The target is a bacterial SCP orthologue domain-containing protein.

Target sequence: MPVILEKDLAQGRAAFEQWKQAARQEPDGHTANPRLPRQVKAMAVRFSLHLLEQKAPGPGVEVRVAPWGAVKILDGPASDPHNLTPPDVIELDPEVWLRLATGITTWADEKDAGHITAVGERDDLSDLLPLY

Starting minibinder sequence: AKEVSYTEFYELFDDDNGDEIAEEAYTKFTKFMRKKYRRKRRKGGGKKEFDKKELRRYRNQAWREFLKALASIIRRRRRRR

In silico complex, binder last:
């Protein structure tokens, strides 16, 4: 099941653009977190995770953006479902993820600010960003 | 409680209230994690930074508790329909 349904792609794209435009109007892009309706943020997150999955398909790293989405990306071994070893994981708050996906901030910016939880060898997505 | 499959998780967003359901589940797991972090900080001397293994464990636990909370909400809503 995809992170966003095909019938919702247009809404997702519009929400992503709306979030980007609102965030770029804030005085400091490095802390941008525009106050938008829940459904706009949710769709923006799901759409941009879809773009990431299309760009770098594979089972190697789980990117989690709670509460609205997670995708697996990049080549490599999947996590072992029978072991206690967790997968390679990247976890981001929604506004952190959306700043990265829209190019308002770089991976280095958010990492230096302490906003990225990344565990495993594949812990840097800078080569995949931004996503438009 | 059983974990939500990613299929069930993403089918949720075909429901008009899917994002509200997810946010409610997220609220439950953040309350749980705040309690757990408070206990850990008290025993571990609260000013120390968590190492990467501890942080990975807490984030994975938080994600699991979020998915459990989501499963409970989804199944409850299905029973009422």
């Amino acid at each position: 099941m995809p992170v966003i349904l095909e019938k919702d792609l247009a809404q997702g794209r519009a929400a992503f653009e709306q979030w980007k435009q609102a965030a770029r109007q804030e005085p400091d892009g490095h802390t941008a977190n525009p106050r938008l309706p829940r459904q706009v943020k949710a769709m923006a997150v799901r759409f941009s995770l879809h773009l990431l999955e299309q760009k770098a398909p594979g089972p190697g790293v789980e990117v989690r953006v709670a509460p609205w989405g997670a995708v697996k990306i990049l080549d490599g071994p999947a996590s072992d479902p029978h072991n206690l070893t967790p997968p390679d994981v990247i976890e981001l708050d929604p506004e952190v993820w959306l700043r990265l996906a829209t190019g308002i901030t770089t991976w280095a910016d958010e990492k230096d600010a302490g906003h990225i939880t990344a565990v495993g060898e594949r812990d840097d997505l800078s080569d995949l960003l931004p996503l438009y | 409680a059983k974990e939500v499959s990613y299929t069930e998780f993403y089918e949720l967003f075909d429901d008009d209230n899917g994002d509200e359901i997810a946010e409610e589940a997220y609220t439950k797991f953040t309350k749980f994690m705040r309690k757990k972090y408070r206990r850990k900080r008290r025993k571990g001397g609260g000013k120390k930074e968590f190492d990467k293994k501890e942080l990975r464990r807490y984030r994975n636990q938080a994600w699991r508790e979020f998915l459990k909370a989501l499963a409970s909400i989804i199944r409850r809503r299905r029973r009422r329909r």

Every structure here, and every gain, loss or tie in binding, is a computational estimate rather than a measurement.

## Step 1: Tyr26 and Arg56

We first assess the binder with tyrosine 26 to glutamate and arginine 56 to glutamate. Predicted verdict: a large loss. In the starting design, Tyr26 rests on the target's Ala66 and Pro67, and Arg56 on its Pro86 and Val119. The variant has no reliable docked position, though charged carboxylates plausibly suit these nonpolar patches poorly. The starting design remains the current lead.

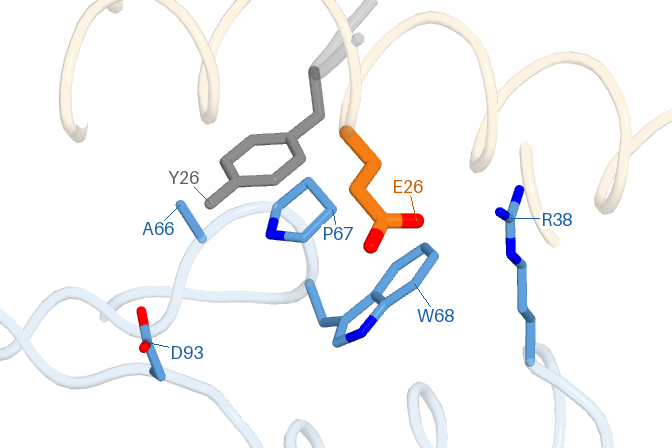
Tyrosine 26 to glutamate near the target's Ala66, Pro67 and Trp68, with old side chains gray, new ones orange and target residues blue. Throughout, dashed lines are the polar contacts of just the one model drawn; some don't hold up in repeat predictions, and the text doesn't count them.

## Step 2: Tyr6, Tyr26 and Lys52

Introducing tyrosine 6 to isoleucine, tyrosine 26 to tryptophan and lysine 52 to glutamate increases predicted affinity. Position 6, in the binder's first helix, trades a hydrogen bond to the target's Glu62 and contact with Ala70 for packing against Trp68 and Gly69. Trp26 offers the target's Ala66 and Pro67 a broader ring, while position 52 stops grazing its Val119. Better nonpolar packing may explain the gain, and all three swaps carry forward.

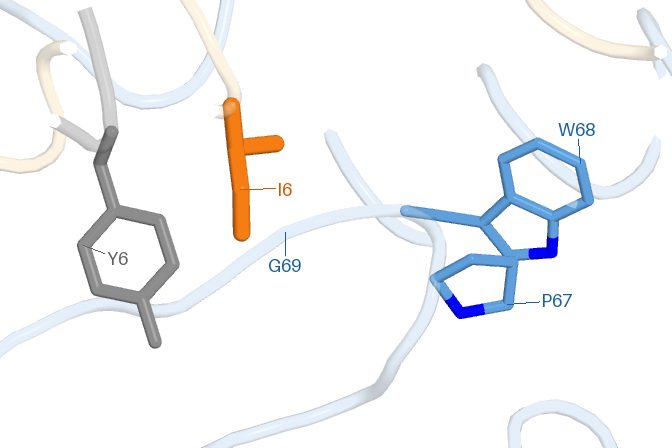
Tyrosine 6 to isoleucine beside the target's Pro67, Trp68 and Gly69, with the old binder overlaid on the new pose.

## Step 3: Glu8 and Asp16

Glutamate 8 to leucine with aspartate 16 to glutamate is a predicted gain for binding. Position 8 still touches the target's Met1, now with a hydrophobic side chain that should suit methionine. Asp16 only brushes the target's Arg38 and Gln39, whereas glutamate, one carbon longer, settles against Gln39. Both swaps join the current lead.

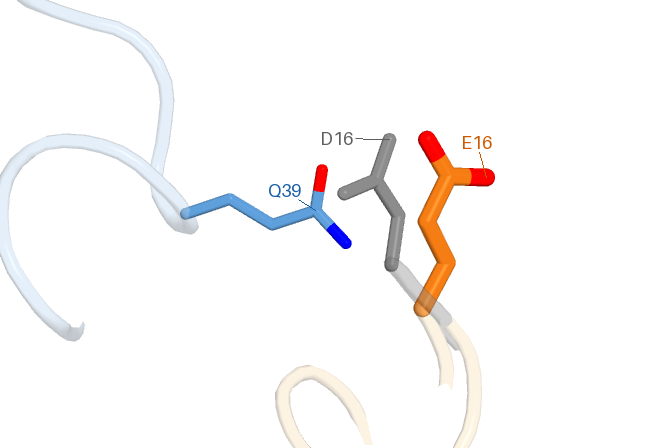
Aspartate 16 to glutamate beside the target's Gln39.

## Step 4: Asp14, Arg59 and Trp63

The variant with aspartate 14 to glutamate, arginine 59 to threonine and tryptophan 63 to glutamine is predicted to perform far worse than the current lead. Asp14 normally pairs with the target's Lys7. In the binder's third helix, Arg59 forms salt bridges with the target's Glu91 and Asp93, and Trp63 covers its Arg64, Ala66 and Ala70. No convincing complex emerges, perhaps because a positive charge and a large ring disappear together.

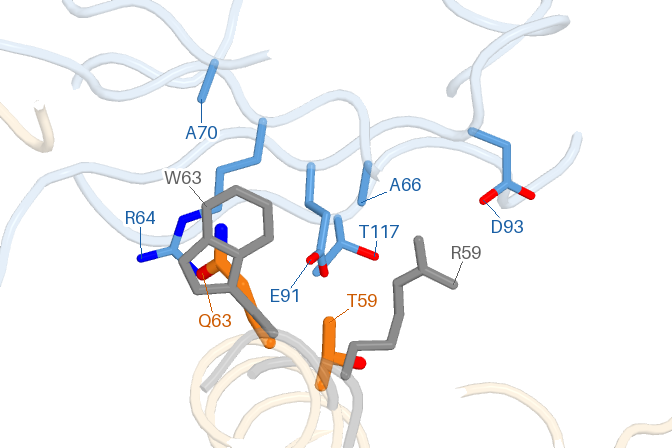
Arginine 59 to threonine and tryptophan 63 to glutamine, overlaid on the earlier pose near the target's Arg64, Glu91 and Asp93.

## Step 5: Leu8, Glu11 and Asp14

Carrying leucine 8 to proline, glutamate 11 to tyrosine and aspartate 14 to glutamate, the binder is heavily impaired in predicted binding. Positions 8 and 11 let go of the target's Met1 and Leu5, and the salt bridge to its Lys7 vanishes. The binder shifts, pulling Ile6 off its patch. Proline lacks a backbone amide hydrogen and may distort the first helix, though it is only one suspect.

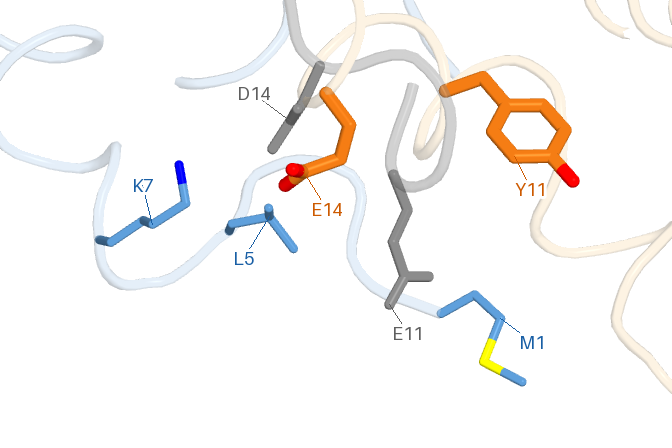
Aspartate 14 to glutamate and glutamate 11 to tyrosine near the target's Met1, Leu5 and Lys7.

## Step 6: Ala22 and Arg56

Next come alanine 22 to aspartate and arginine 56 to leucine. Computed verdict: a large loss. Ala22 sits at the edge of the target's Pro67, and Arg56 now lies against its Thr117 and Val119. The variant cannot be placed with confidence, so contacts offer no explanation, although aspartate is a poor helix former and would bring charge beside a nonpolar ring.

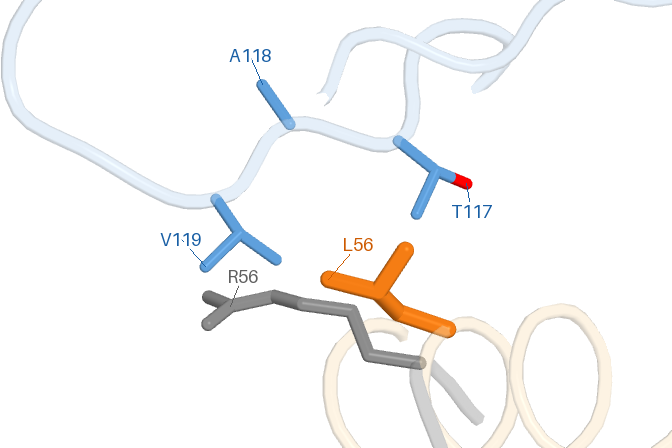
Arginine 56 to leucine, overlaid on the earlier pose beside the target's Thr117, Ala118 and Val119.

## Step 7: Glu23 and Trp63

Introducing glutamate 23 to glutamine and tryptophan 63 to glutamine sharply decreases predicted affinity. The binder's Glu23 lies against the target's Pro67 and Trp68 and forms a salt bridge with Arg38. Glutamine keeps the shape but lacks the charge. As in step 4, Trp63 is also gone and no dependable pose is found, so either swap could be responsible.

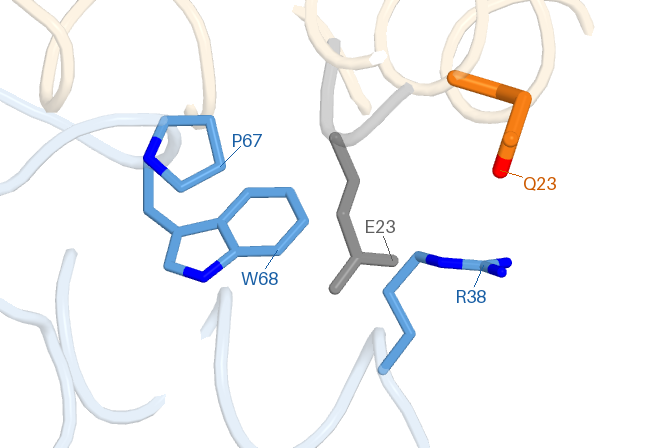
Glutamate 23 to glutamine, overlaid on the earlier pose near the target's Arg38, Pro67 and Trp68.

## Step 8: Thr7 and Arg56

Threonine 7 to asparagine with arginine 56 to alanine is a modelled gain for binding. Asn7 keeps threonine's contacts with the target's Met1, Pro2 and Val3, and adds hydrogen bonds to the backbone of Met1 and Ala70. Its amide can both donate and accept such bonds. The binder's Ile6 also reaches the target's Ala70. Ala56 only skims the target's Thr117 and Val119, suggesting that arginine's packing there is dispensable. Both swaps are kept.

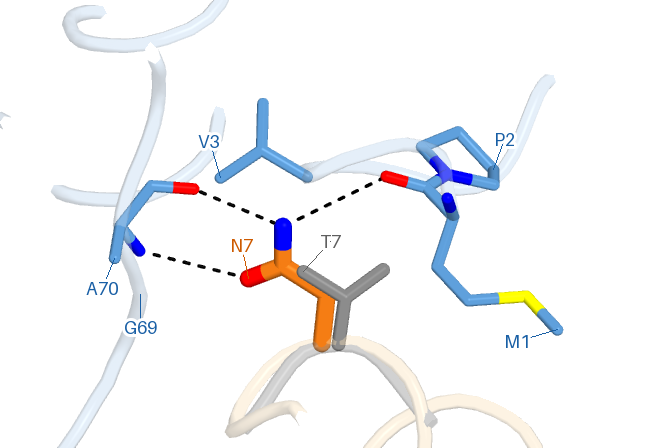
Threonine 7 to asparagine among the target's Met1, Pro2, Val3, Gly69 and Ala70.

## Step 9: Tyr10 and Glu11

The variant with tyrosine 10 to histidine and glutamate 11 to alanine is predicted to perform on par with the current lead. Tyr10 packs against the target's Val3, Ile4, Leu5, Met43 and Arg46, hydrogen bonding to Asp8 and the Leu5 backbone. His10 instead lies against Arg46 and Trp68, bonding to Arg46 and the Pro67 backbone. Position 11 moves from the target's Leu5 to Met1. One polar ring apparently compensates for another, but neither swap is adopted.

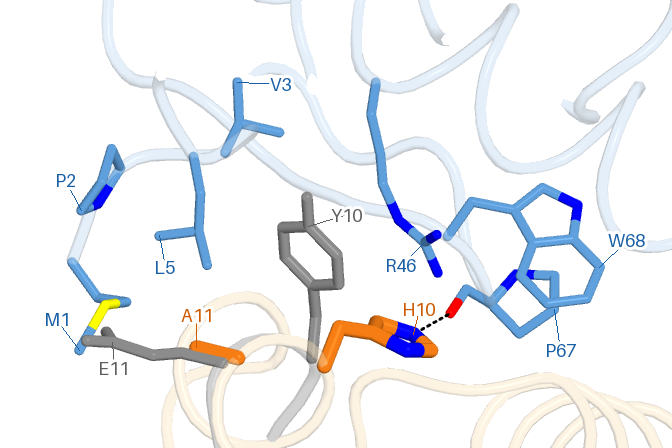
Tyrosine 10 to histidine and glutamate 11 to alanine near the target's Met1, Leu5, Arg46 and Trp68.

## Step 10: Tyr10 and Arg59

Carrying tyrosine 10 to alanine and arginine 59 to isoleucine, the binder is greatly impaired in predicted binding. Ala10 has only faint contact with the target's Met1 and Pro2. Ile59 touches the target's Val89, Glu91 and Thr117 but cannot reproduce arginine's salt bridges or hydrogen bonds. With two likely anchors removed, the binder settles into a different position.

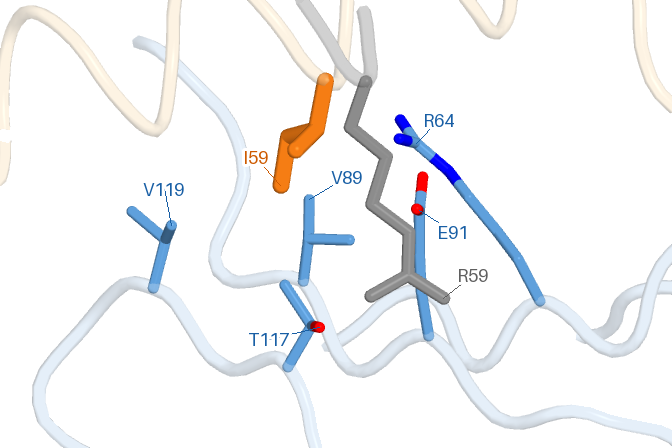
Arginine 59 to isoleucine near the target's Val89, Glu91 and Thr117, with the old binder overlaid on the new pose.

## Step 11: Ile6 and Tyr10

Now we assess isoleucine 6 to valine and tyrosine 10 to asparagine. Predicted verdict: a large loss. Ile6 spans the target's Pro67 to Ala70, whereas Val6 just grazes Met1 and Ala70. Asn10 replaces tyrosine's network with a hydrogen bond to the target's Pro2 backbone. The pose moves, and the binder's Asn7 loses its bond to the target's Ala70. The smaller side chains probably seat the first helix poorly.

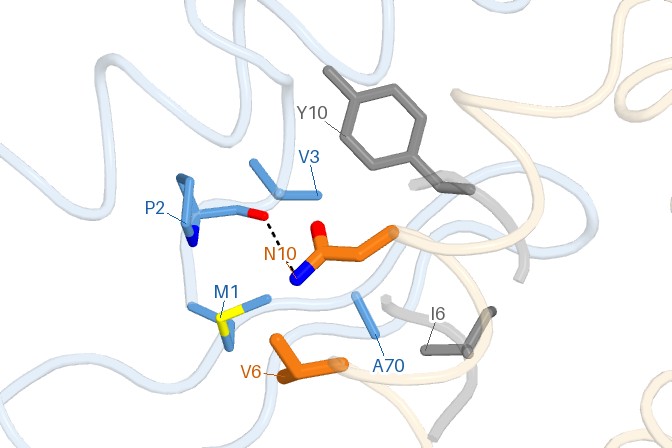
Tyrosine 10 to asparagine and isoleucine 6 to valine near the target's Met1, Pro2 and Ala70, with the old binder overlaid on the new pose.

## Step 12: Asp19 and Arg59

Introducing aspartate 19 to leucine and arginine 59 to isoleucine greatly decreases computed affinity. Leu19 still meets the target's Arg38 and Trp68 but forfeits the salt bridge to Arg46, while Ile59 forfeits those to Glu91 and Asp93. The binder's Asp14 also parts from the target's Lys7. New bridges form, from the binder's Glu16 to Arg38 and its Arg34 to Asp93, but apparently cannot compensate.

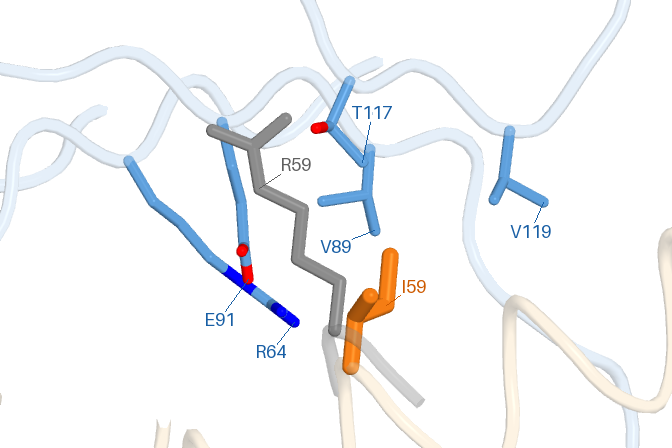
Arginine 59 to isoleucine near the target's Val89, Glu91 and Thr117, with the old binder overlaid on the new pose.

## Step 13: Leu8, Ala56 and Asn60

Combining leucine 8 to glutamine, alanine 56 to valine and asparagine 60 to isoleucine is a predicted loss for binding. Gln8 stays on the target's Met1, and Val56 meets its Thr117. Ile60 gains packing against the target's Val89, Glu91 and Val119 but gives up a hydrogen bond to Arg64. The binder's Tyr10 also turns from the target's Val3 to Leu5 stretch toward Trp68. Extra packing evidently does not guarantee a better design.

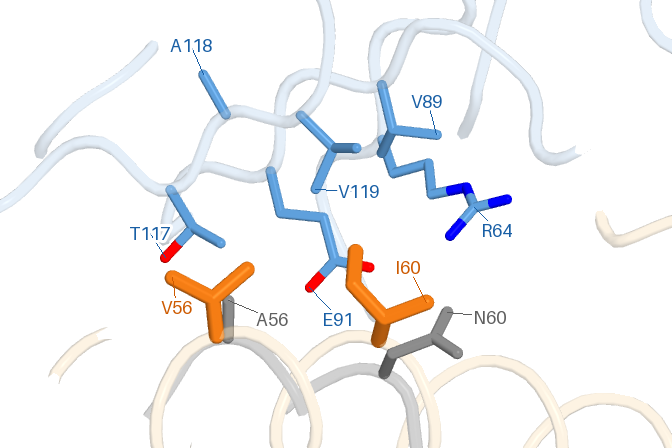
Asparagine 60 to isoleucine and alanine 56 to valine near the target's Arg64, Val89, Thr117 and Val119.

## Step 14: Asp19 and Trp63

The variant with aspartate 19 to glutamate and tryptophan 63 to methionine is expected to perform far worse than the current lead. It yields no trustworthy pose. Glutamate keeps the charge but may be too long for the site beside the target's Arg46 and Trp68. Methionine is hydrophobic but lacks the flat face that tryptophan presents to the target's Arg64 and Ala66.

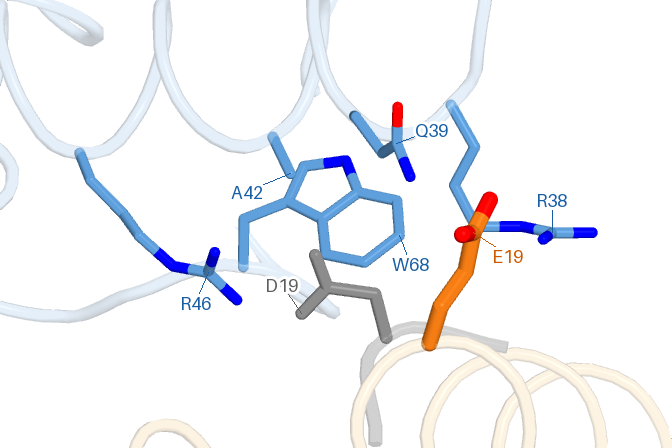
Aspartate 19 to glutamate, overlaid on the earlier pose near the target's Arg38, Arg46 and Trp68.

## Step 15: Asn7 and Tyr10

Carrying asparagine 7 to methionine and tyrosine 10 to isoleucine, the binder is severely impaired in modelled binding. Its placement becomes uncertain. Neither new side chain can replace the original hydrogen bonds to the target's Met1, Leu5, Asp8 and Ala70, so hydrophobic bulk alone seems insufficient here.

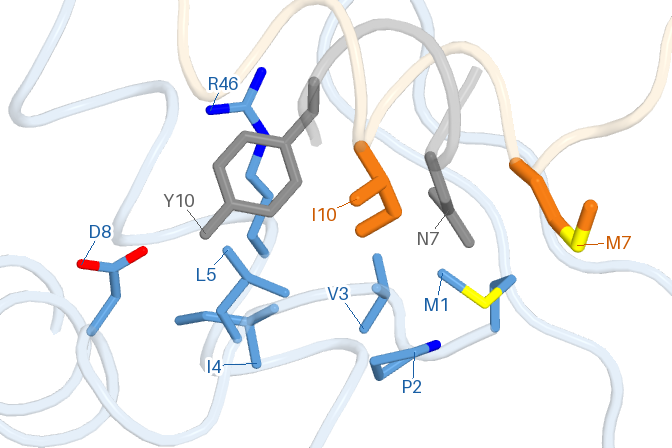
Tyrosine 10 to isoleucine and asparagine 7 to methionine near the target's Met1, Val3, Leu5 and Asp8.

## Step 16: Glu20 and Leu55

Here we assess glutamate 20 to lysine and leucine 55 to arginine. Predicted verdict: a gain. Leu55 has no lasting contact, but the longer Arg55 hydrogen bonds to the target's Thr117, which the binder's Arg59 releases. The binder's Trp63 also leaves the target's Ala70. Lys20 stays against the target's Arg38 despite their like charges, while the binder's Glu16 gains a salt bridge to that arginine. The new bonds may outweigh the losses, and both swaps enter the current lead.

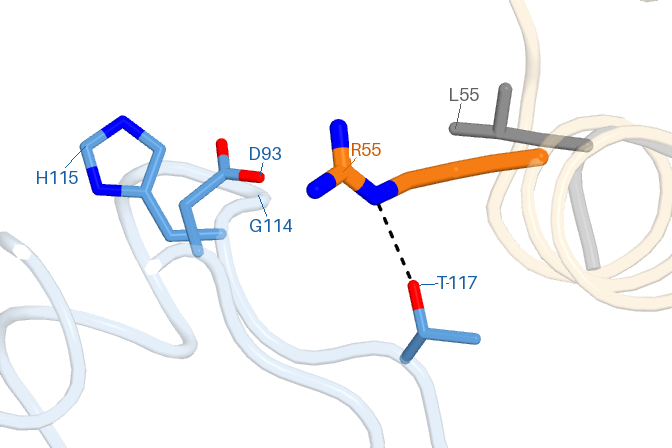
Leucine 55 to arginine near the target's Asp93, Gly114, His115 and Thr117.

## Step 17: Ala22, Met33 and Arg59

Introducing alanine 22 to methionine, methionine 33 to lysine and arginine 59 to isoleucine strongly decreases predicted affinity. Met22 makes fuller contact with the target's Pro67, and position 33 stays off the interface. Ile59 again loses the salt bridges to the target's Glu91 and Asp93, and the binder shifts, loosening Asn7 and Tyr10. Every variant lacking Arg59 fares badly, which implicates its charge, although it is never swapped alone.

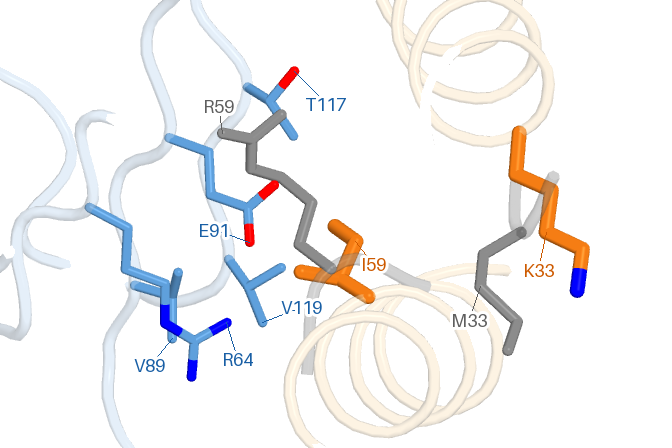
Arginine 59 to isoleucine and methionine 33 to lysine, with the target's Glu91 and Thr117 drawn and the old binder overlaid on the new pose.

## What the predictions favor

The best design comes from step 16 and retains the swaps from steps 2, 3 and 8. It is predicted to bind far better than the starting design, with a confidently modelled interface.

Final sequence: AKEVSINLFYELFDDENGDKIAEEAWTKFTKFMRKKYRRKRRKGGGKKEFDEKERARYRNQAWREFLKALASIIRRRRRRR

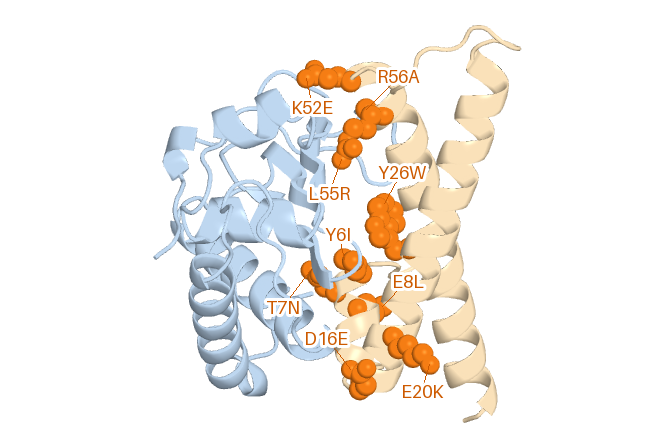
The final complex, with the target pale blue, the binder pale orange and side chains that differ from the start as orange spheres.

Because swaps come in groups, individual preferences are inferences. In the first helix, the predictions favor isoleucine at 6 against the target's Pro67 to Ala70, asparagine at 7 for backbone hydrogen bonds, and leucine at 8 against its Met1. Position 10 suits a ring that can hydrogen bond, either tyrosine or histidine.

The target's Lys7, Arg38 and Arg46 call for acidic partners, supplied by the binder's Asp14, Glu16, Asp19 and Glu23. Its Ala66 and Pro67 suit the aromatic faces of the binder's Trp26, Trp63 and Phe66. Along the third helix, the favored pattern is Arg55 for the target's Thr117, a small Ala56, Asn60 for its Arg64, and Arg59 for its Glu91 and Asp93.

The predictions argue against putting proline in the first helix, removing the ring at 10 or 63, lengthening the aspartates at 14 and 19, and trading salt bridges or hydrogen bonds for hydrophobic bulk.